The target was a TPR domain-containing protein from Enterobacteriaceae, represented by a sequence that may be a single domain.

Target sequence: VFLCVGSYLLSPKWQAVRAEYQRQRDPLHQFASQQTPEAQLQALQDKIRANPQNSEQWALLGEYYLWQNDYSNSLLAYRQALQLRGENAELYAALATVLYYQASQHMTAQTRAMIDKALALDSNEITALMLLASDAFMQANYAQAIELRQKVM

Starting minibinder, 73 residues: SEKEEFIEFFRRMRSSLRSLAALVLRMEEELASSSSSGDDDDLEELVAKLKRFVLRHLHLFKIIDDALEASQQ

Computed backbone of the complex, before any changes:
């Protein structure tokens, strides 16, 4: 029994196979572990300094700040992206997401206003719909959460 | 139940997001290994948009996952 456990877990060949299998089965974990190093944030800031008119770079900066729970800087970056691009459903939905987390995962009036703007521009905007469904689920409003599923699918 | 229906929908969404994350990782590898001029800007913008989509929905999925774990305590 002890030797069998050692053969399964300590063998270099088995450990390599297991690591590769898990990497292939859960790319979400691999993706998340690679997305917030300080070096990536610094490189993005340097890119923005070189070309501050690129709305997509500002939006990416906003998302990196959200991943670091820096909601104030996330909102500043996303608002700059929106100013450069103009009214845009996806960016309104991104702003709503940051506001939701800033409010400790509560659907405030400010958050709902951003969702409404996103859905007025695109009634099938997936981030806005998922945020509404997630909030409904958190409040045990499962009928509402399921109703929103049909628009996402 | 409606709760179980939403959990199944959530699992399908996570599976779709998993596939998208794998695609983005491959696209980033292609960008790093290919320094071709011209078309890289369009690909870089697409990758940035897809990365934002994946990261944003990973947050939402973690909230639901944590809620499910808490309901089992």
């Amino acid at each position: 029994v002890f030797l069998c456990v050692g053969s399964y877990l300590l063998s270099p060949k088995w450990q390599a196979v297991r690591a590769e299998y898990q990497r292939q089965r859960d790319p979400l974990h691999q993706f998340a572990s690679q997305q917030t190093p300080e070096a990536q944030l610094q490189a993005l800031q340097d890119k923005i300094r070189a070309n501050p008119q690129n709305s997509e770079q500002w939006a990416l900066l906003g998302e990196y700040y959200l991943w670091q729970n820096d909601y104030s800087n996330s909102l500043l970056a996303y608002r700059q992206a929106l100013q450069l691009r103009g009214e845009n459903a996806e960016l309104y939905a991104a702003l709503a997401t940051v506001l939701y987390y800033q409010a400790s995962q509560h659907m405030t009036a400010q958050t709902r206003a951003m969702i409404d703007k996103a859905l007025a521009l695109d009634s099938n905007e997936i981030t806005a719909l998922m945020l509404l469904a997630s909030d409904a689920f958190m409040q045990a409003n499962y009928a509402q959460a399921i109703e929103l599923r049909q628009k996402v699918m | 139940s409606e709760k179980e229906e939403f959990i199944e929908f959530f699992r399908r969404m996570r599976s779709s997001l998993r596939s998208l994350a794998a695609l983005v990782l491959r696209m980033e590898e292609e960008l790093a290994s290919s320094s071709s001029s011209g078309d890289d800007d369009d690909l870089e913008e697409l990758v940035a948009k897809l990365k934002r989509f994946v990261l944003r929905h990973l947050h939402l999925f973690k909230i639901i996952d944590d809620a499910l774990e808490a309901s089992q305590q």

The site was mostly helical. It ran from the target's Leu28 and Phe31, across Glu63, Tyr64, Trp67 and Tyr101, to Met130, Phe137 and Ile146, and the binder lay against it with two helices. All structures and effects described here came from computation, and none was measured in the laboratory.

## Trial 1: Leu55

The first swap was leucine 55 to asparagine, in the binder's second helix, where the leucine rested against the target's Phe31, Gln35, Glu63, Tyr64 and Trp67. Predicted affinity fell sharply. Asparagine reached only Phe31 and Glu63, and the backbone hydrogen bond to Trp67 disappeared. A small polar amide was probably a poor filling for this aromatic pocket.

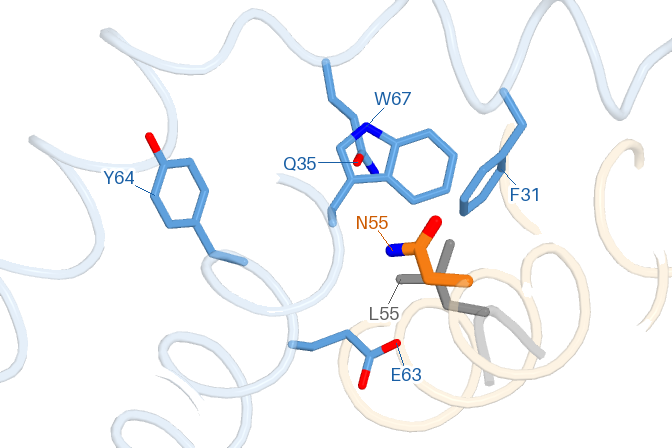
Leucine 55 (gray) to asparagine (orange), with the target's Phe31, Gln35, Glu63, Tyr64 and Trp67 in blue. Here and below, any dashes link polar atoms that lie close in one sampled model; the discussion ignores those that don't recur across predictions.

## Trial 2: Glu2

Glutamate 2, which touched the target's Tyr142 and Ala143 from the start of the first helix, was changed to leucine. The swap was computed to be neutral and was not kept. Leucine retained those contacts and added Ile146, but extra nonpolar contact apparently mattered little at the helix tip.

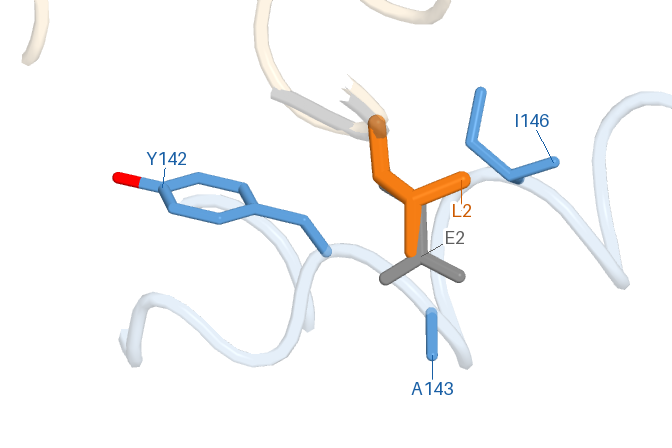
Glutamate 2 to leucine, with the target's Tyr142, Ala143 and Ile146.

## Trial 3: Arg52

Arginine 52 to glutamine altered a second-helix residue that formed salt bridges with the target's Glu56 and Glu90, lay against Ala59, Leu60 and Glu63, and sat near the like-charged Arg85. The variant was predicted to bind more weakly. Glutamine touched only Ala59, and the binder's Arg56 also lost its salt bridges to Glu63 and Glu90. This acidic patch seemed to need a long, positive side chain.

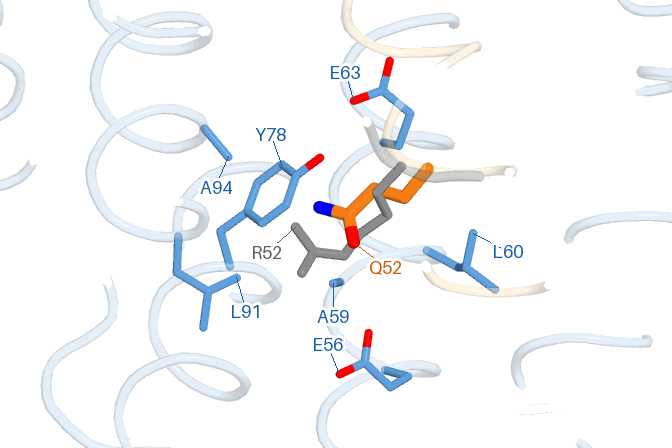
Arginine 52 to glutamine, with target residues including Glu56, Ala59, Leu60 and Glu63.

## Trial 4: Leu25

In the first helix, leucine 25 met the target's Gln30 and Phe31, and the swap was to isoleucine. Predicted affinity hardly moved, and leucine stayed. Isoleucine touched the same residues, suggesting that this surface was indifferent to where the side chain branched.

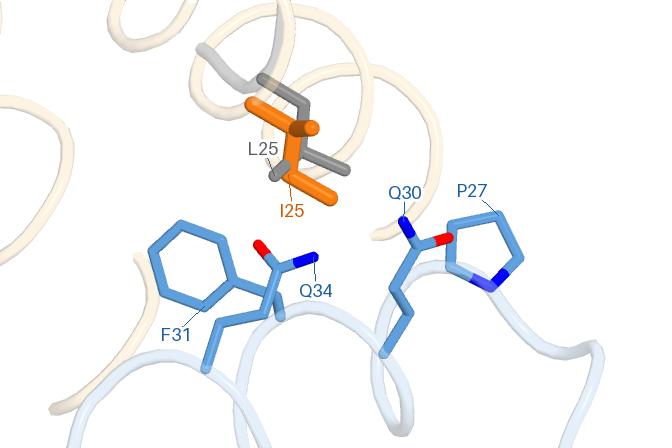
Leucine 25 to isoleucine, with the target's Pro27, Gln30, Phe31 and Gln34.

## Trial 5: His57

Histidine 57 to tyrosine replaced a second-helix ring that hydrogen-bonded to the target's Thr127 and leaned on Met130. The variant performed like the current lead in silico and was set aside. Tyrosine gave up Thr127 and lay against Ile126 and Met130, so the hydrogen bond appeared dispensable.

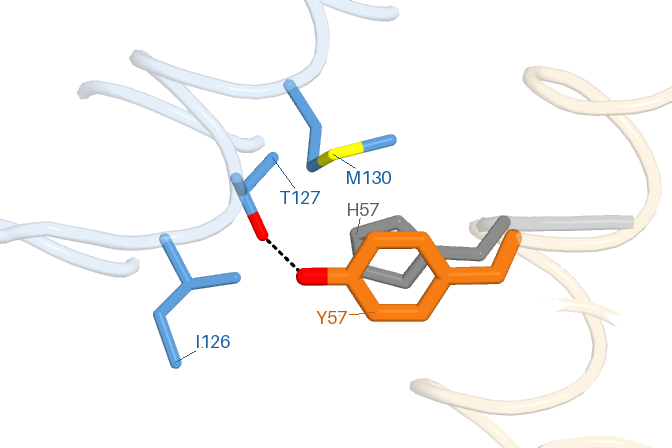
Histidine 57 to tyrosine, with the target's Ile126, Thr127 and Met130.

## Trial 6: Leu60

Leucine 60, seated against the target's Met130 and Leu131 from the second helix, was changed to glycine. The calculation strongly disfavored this swap. Glycine made only a backbone hydrogen bond to Tyr101. Removing the side chain probably left a hydrophobic hollow empty, and glycine's flexibility may also have loosened the helix.

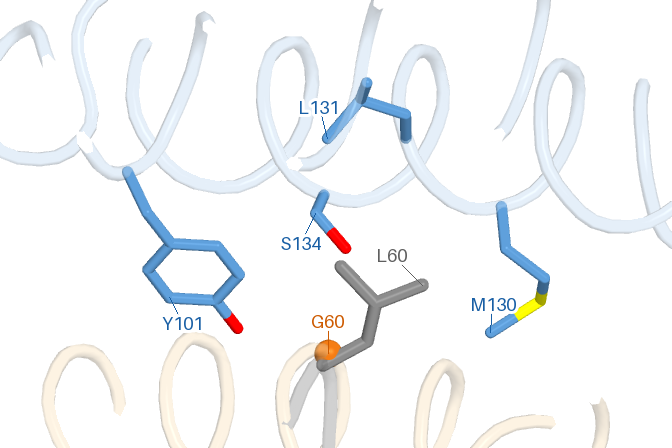
Leucine 60 to glycine, with the target's Tyr101, Met130, Leu131 and Ser134.

## Trial 7: Phe9

Phenylalanine 9 to leucine changed a first-helix residue that lay on the target's Arg149 and Val152. The variant underperformed in silico. Leucine touched Ile146 and Arg149, with a backbone hydrogen bond to the latter, but missed Val152, and the binder's Phe6 lost Ala133. The smaller side chain probably covered this surface less well than the flat ring.

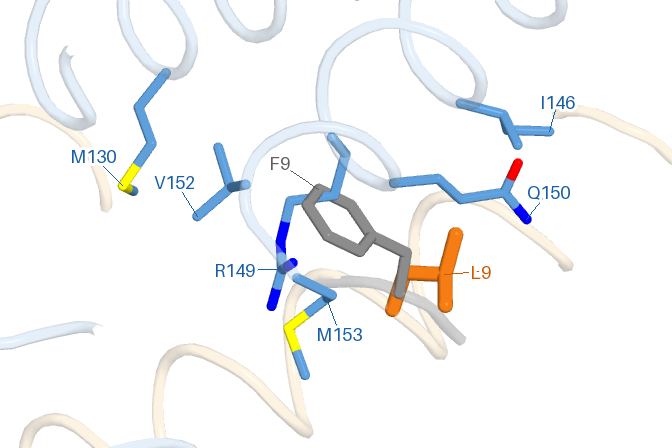
Phenylalanine 9 to leucine, with target residues including Ile146, Arg149 and Val152.

## Trial 8: Arg14

Arginine 14, touching the target's Leu28 from the first helix, was swapped to tyrosine. The calculation showed no clear preference, and arginine remained. Tyrosine also rested on Leu28, which suggested that a ring could serve as well as arginine's nonpolar stem.

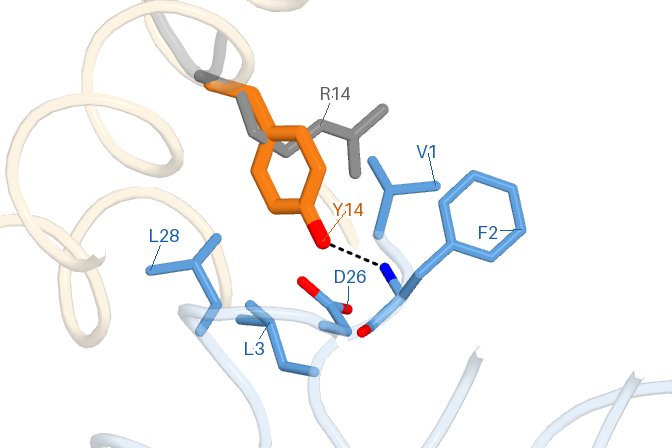
Arginine 14 to tyrosine, with target residues including Asp26 and Leu28.

## Trial 9: Lys3

Near the binder's amino terminus, lysine 3 lay against the target's Tyr142, and the swap was to asparagine. The variant was predicted to bind far more weakly. Asparagine made no lasting contact, and the binder's Glu5 and Phe6 both lost Ile146, although Glu2 gained it. Lysine's long chain may have helped to seat this helix, since the lost tyrosine contact alone hardly explained so large an effect.

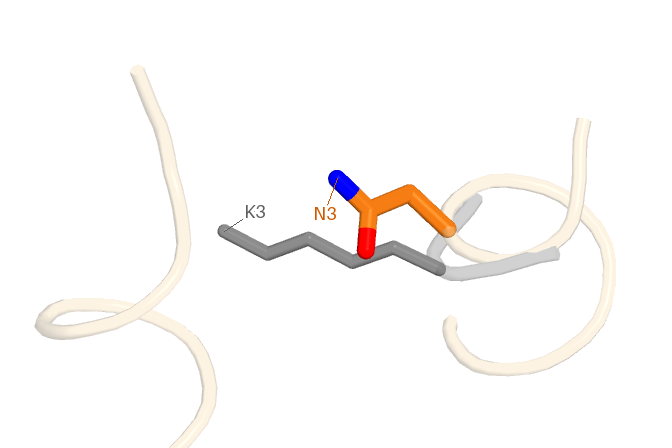
Lysine 3 to asparagine, with the old binder laid onto the new pose and no target residue close enough to draw.

## Trial 10: Phe9

Phenylalanine 9 to tyrosine added a hydroxyl to the ring lying on the target's Arg149 and Val152. This was computed to be unfavorable. Tyrosine merely grazed Arg149 and lost Val152. Since leucine had also lost Val152, the position probably needed both the shape and the nonpolar tip of phenylalanine.

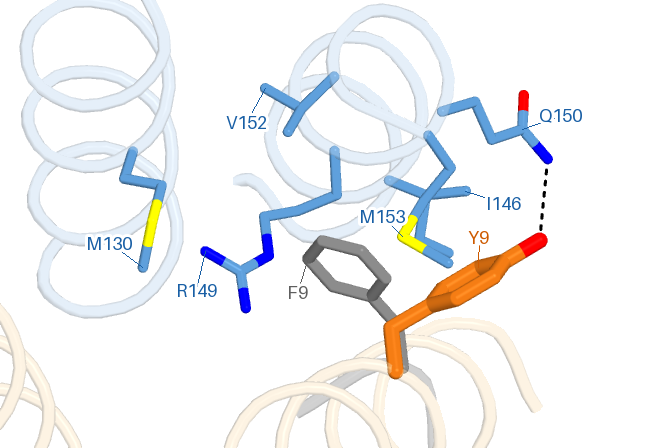
Phenylalanine 9 to tyrosine, with target residues including Arg149 and Val152.

## Trial 11: Phe61

Phenylalanine 61, a second-helix residue that only brushed the target's Met130, was changed to asparagine. Predicted affinity was essentially unchanged, and the swap was dropped. Asparagine was only marginally in touch with Leu28. With so little contact, even this drastic change in chemistry evidently mattered little.

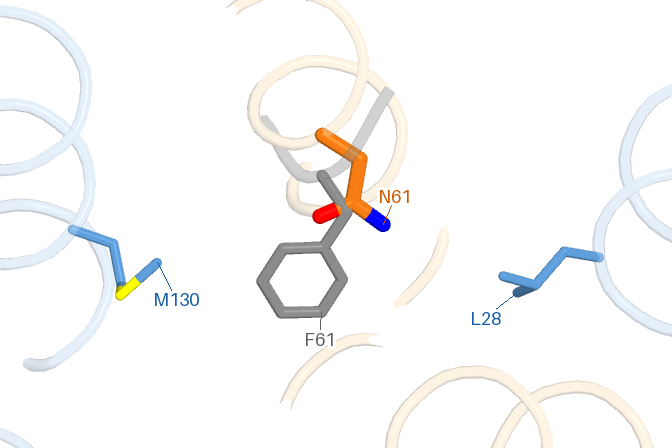
Phenylalanine 61 to asparagine, with the target's Leu28 and Met130.

## Trial 12: Ile63

Isoleucine 63 to leucine rearranged a second-helix side chain that met the target's Tyr100, Tyr101, Gln105 and Met138. Predicted affinity rose, and the variant became the current lead. Leucine held those contacts and also reached Ser134. Branching farther from the backbone probably fitted the pocket better, and leucine is generally more at ease in a helix.

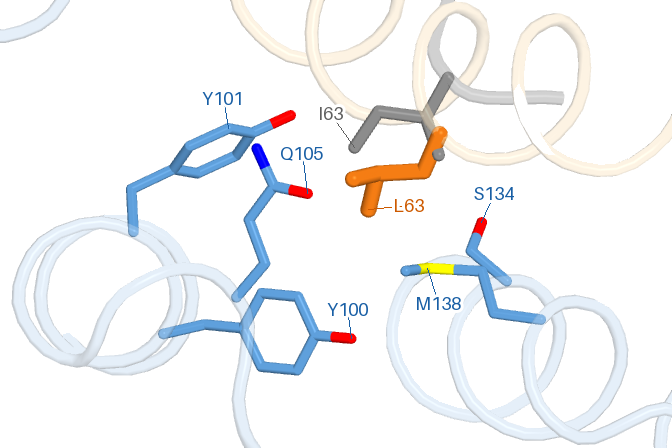
Isoleucine 63 to leucine, with the target's Tyr100, Tyr101, Gln105, Ser134 and Met138.

## Trial 13: His59

On the lead carrying Leu63, histidine 59 was changed to leucine. The histidine lay among the target's Leu66, Trp67 and Tyr101, with a backbone hydrogen bond to Tyr101. The variant was predicted to bind more tightly and became the current lead. Leucine kept Leu66, Trp67 and the hydrogen bond but no longer packed against Tyr101, while the binder's His57 lost its bond to Thr127 and Leu63 lost Tyr100. The contacts did not explain the gain, though a nonpolar side chain may have been easier to bury here.

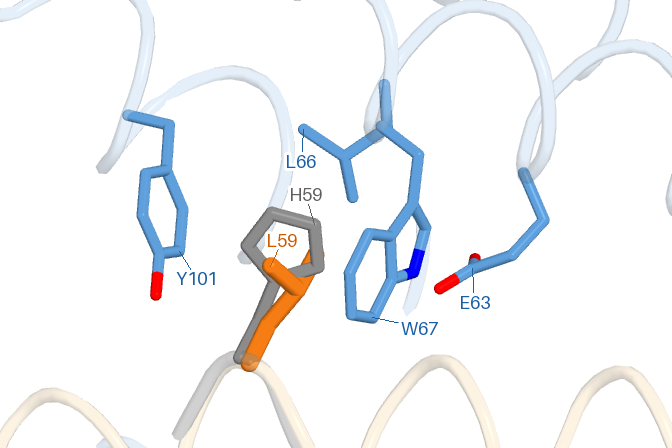
Histidine 59 to leucine, with the target's Glu63, Leu66, Trp67 and Tyr101.

## Trial 14: Lys49

Lysine 49, which touched the target's Glu56 from the second helix, was swapped to arginine. The change was computed to be neutral and was not carried forward. Arginine made the same contact, and as neither residue formed a salt bridge, the choice of positive group seemed unimportant.

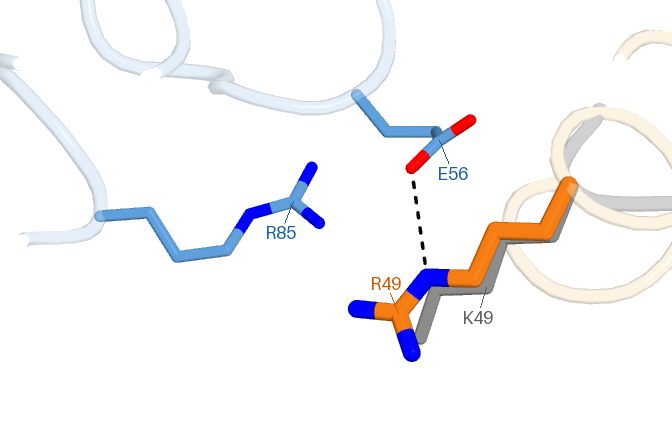
Lysine 49 to arginine, with the target's Glu56 and Arg85.

## Trial 15: Leu25

Leucine 25 to methionine changed a residue that, in the current lead, touched the target's Pro27, Gln30 and Phe31. The calculation favored neither version, so leucine was retained. Methionine additionally reached Gln34. Together with the isoleucine result, this suggested a surface tolerant of nonpolar side chains of similar size.

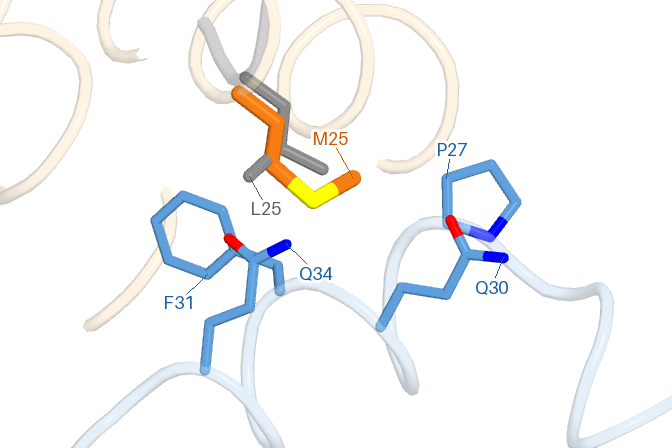
Leucine 25 to methionine, with the target's Pro27, Gln30, Phe31 and Gln34.

## Trial 16: Glu45

Glutamate 45, lying against the target's Glu56 from the second helix, was shortened to aspartate. Predicted affinity stayed level, and the swap was not adopted. Aspartate kept that contact and hydrogen-bonded to Asn54 and Gln57. Such bonds at the rim probably did little more than replace bonds to water.

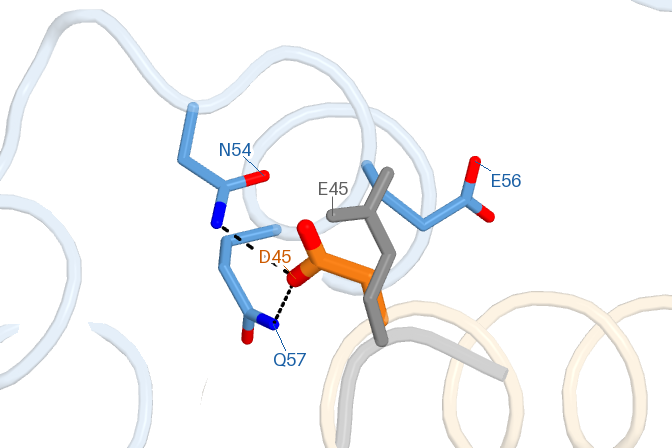
Glutamate 45 to aspartate, with the target's Asn54, Glu56 and Gln57.

## The resulting design

The best design came from trial 13 and carried isoleucine 63 to leucine and histidine 59 to leucine. It was predicted to bind far more tightly than the starting design, with a confidently modelled interface.

Final sequence: SEKEEFIEFFRRMRSSLRSLAALVLRMEEELASSSSSGDDDDLEELVAKLKRFVLRHLLLFKLIDDALEASQQ

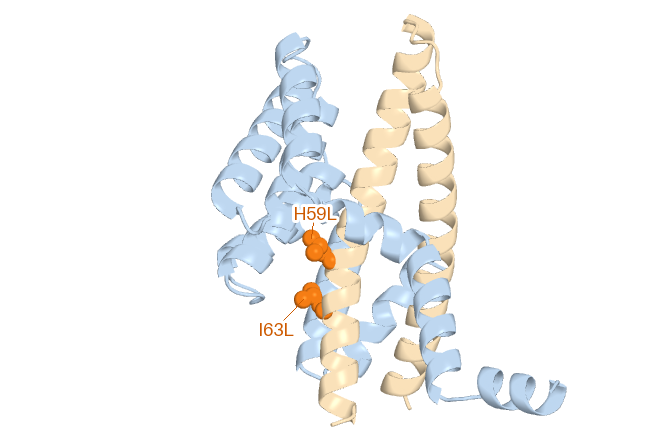
The final complex, with the target pale blue, the binder pale orange and the changed side chains, Leu59 and Leu63, as orange spheres.

The predictions favored a row of leucines on the binder's second helix: position 55 among the target's Phe31, Tyr64 and Trp67, position 59 against Leu66 and Trp67, position 60 against Met130 and Leu131, and position 63 among Tyr101, Ser134 and Met138. They also favored arginine at binder position 52, facing the target's Glu56 and Glu90. The binder's Arg56 engaged the same acidic region but was never varied. On the first helix, the preference was for phenylalanine at position 9, against the target's Arg149 and Val152, and lysine at position 3, against Tyr142.

Binder positions 2, 14, 25, 45, 49, 57 and 61 tolerated the swaps tried, and added contacts there brought no clear predicted gain. The changes to avoid, by the same predictions, were shrinking the hydrophobic side chains at 55 and 60 to a polar residue or glycine, removing the charge at 52, replacing phenylalanine 9 with leucine or tyrosine, and putting a short amide in place of lysine 3.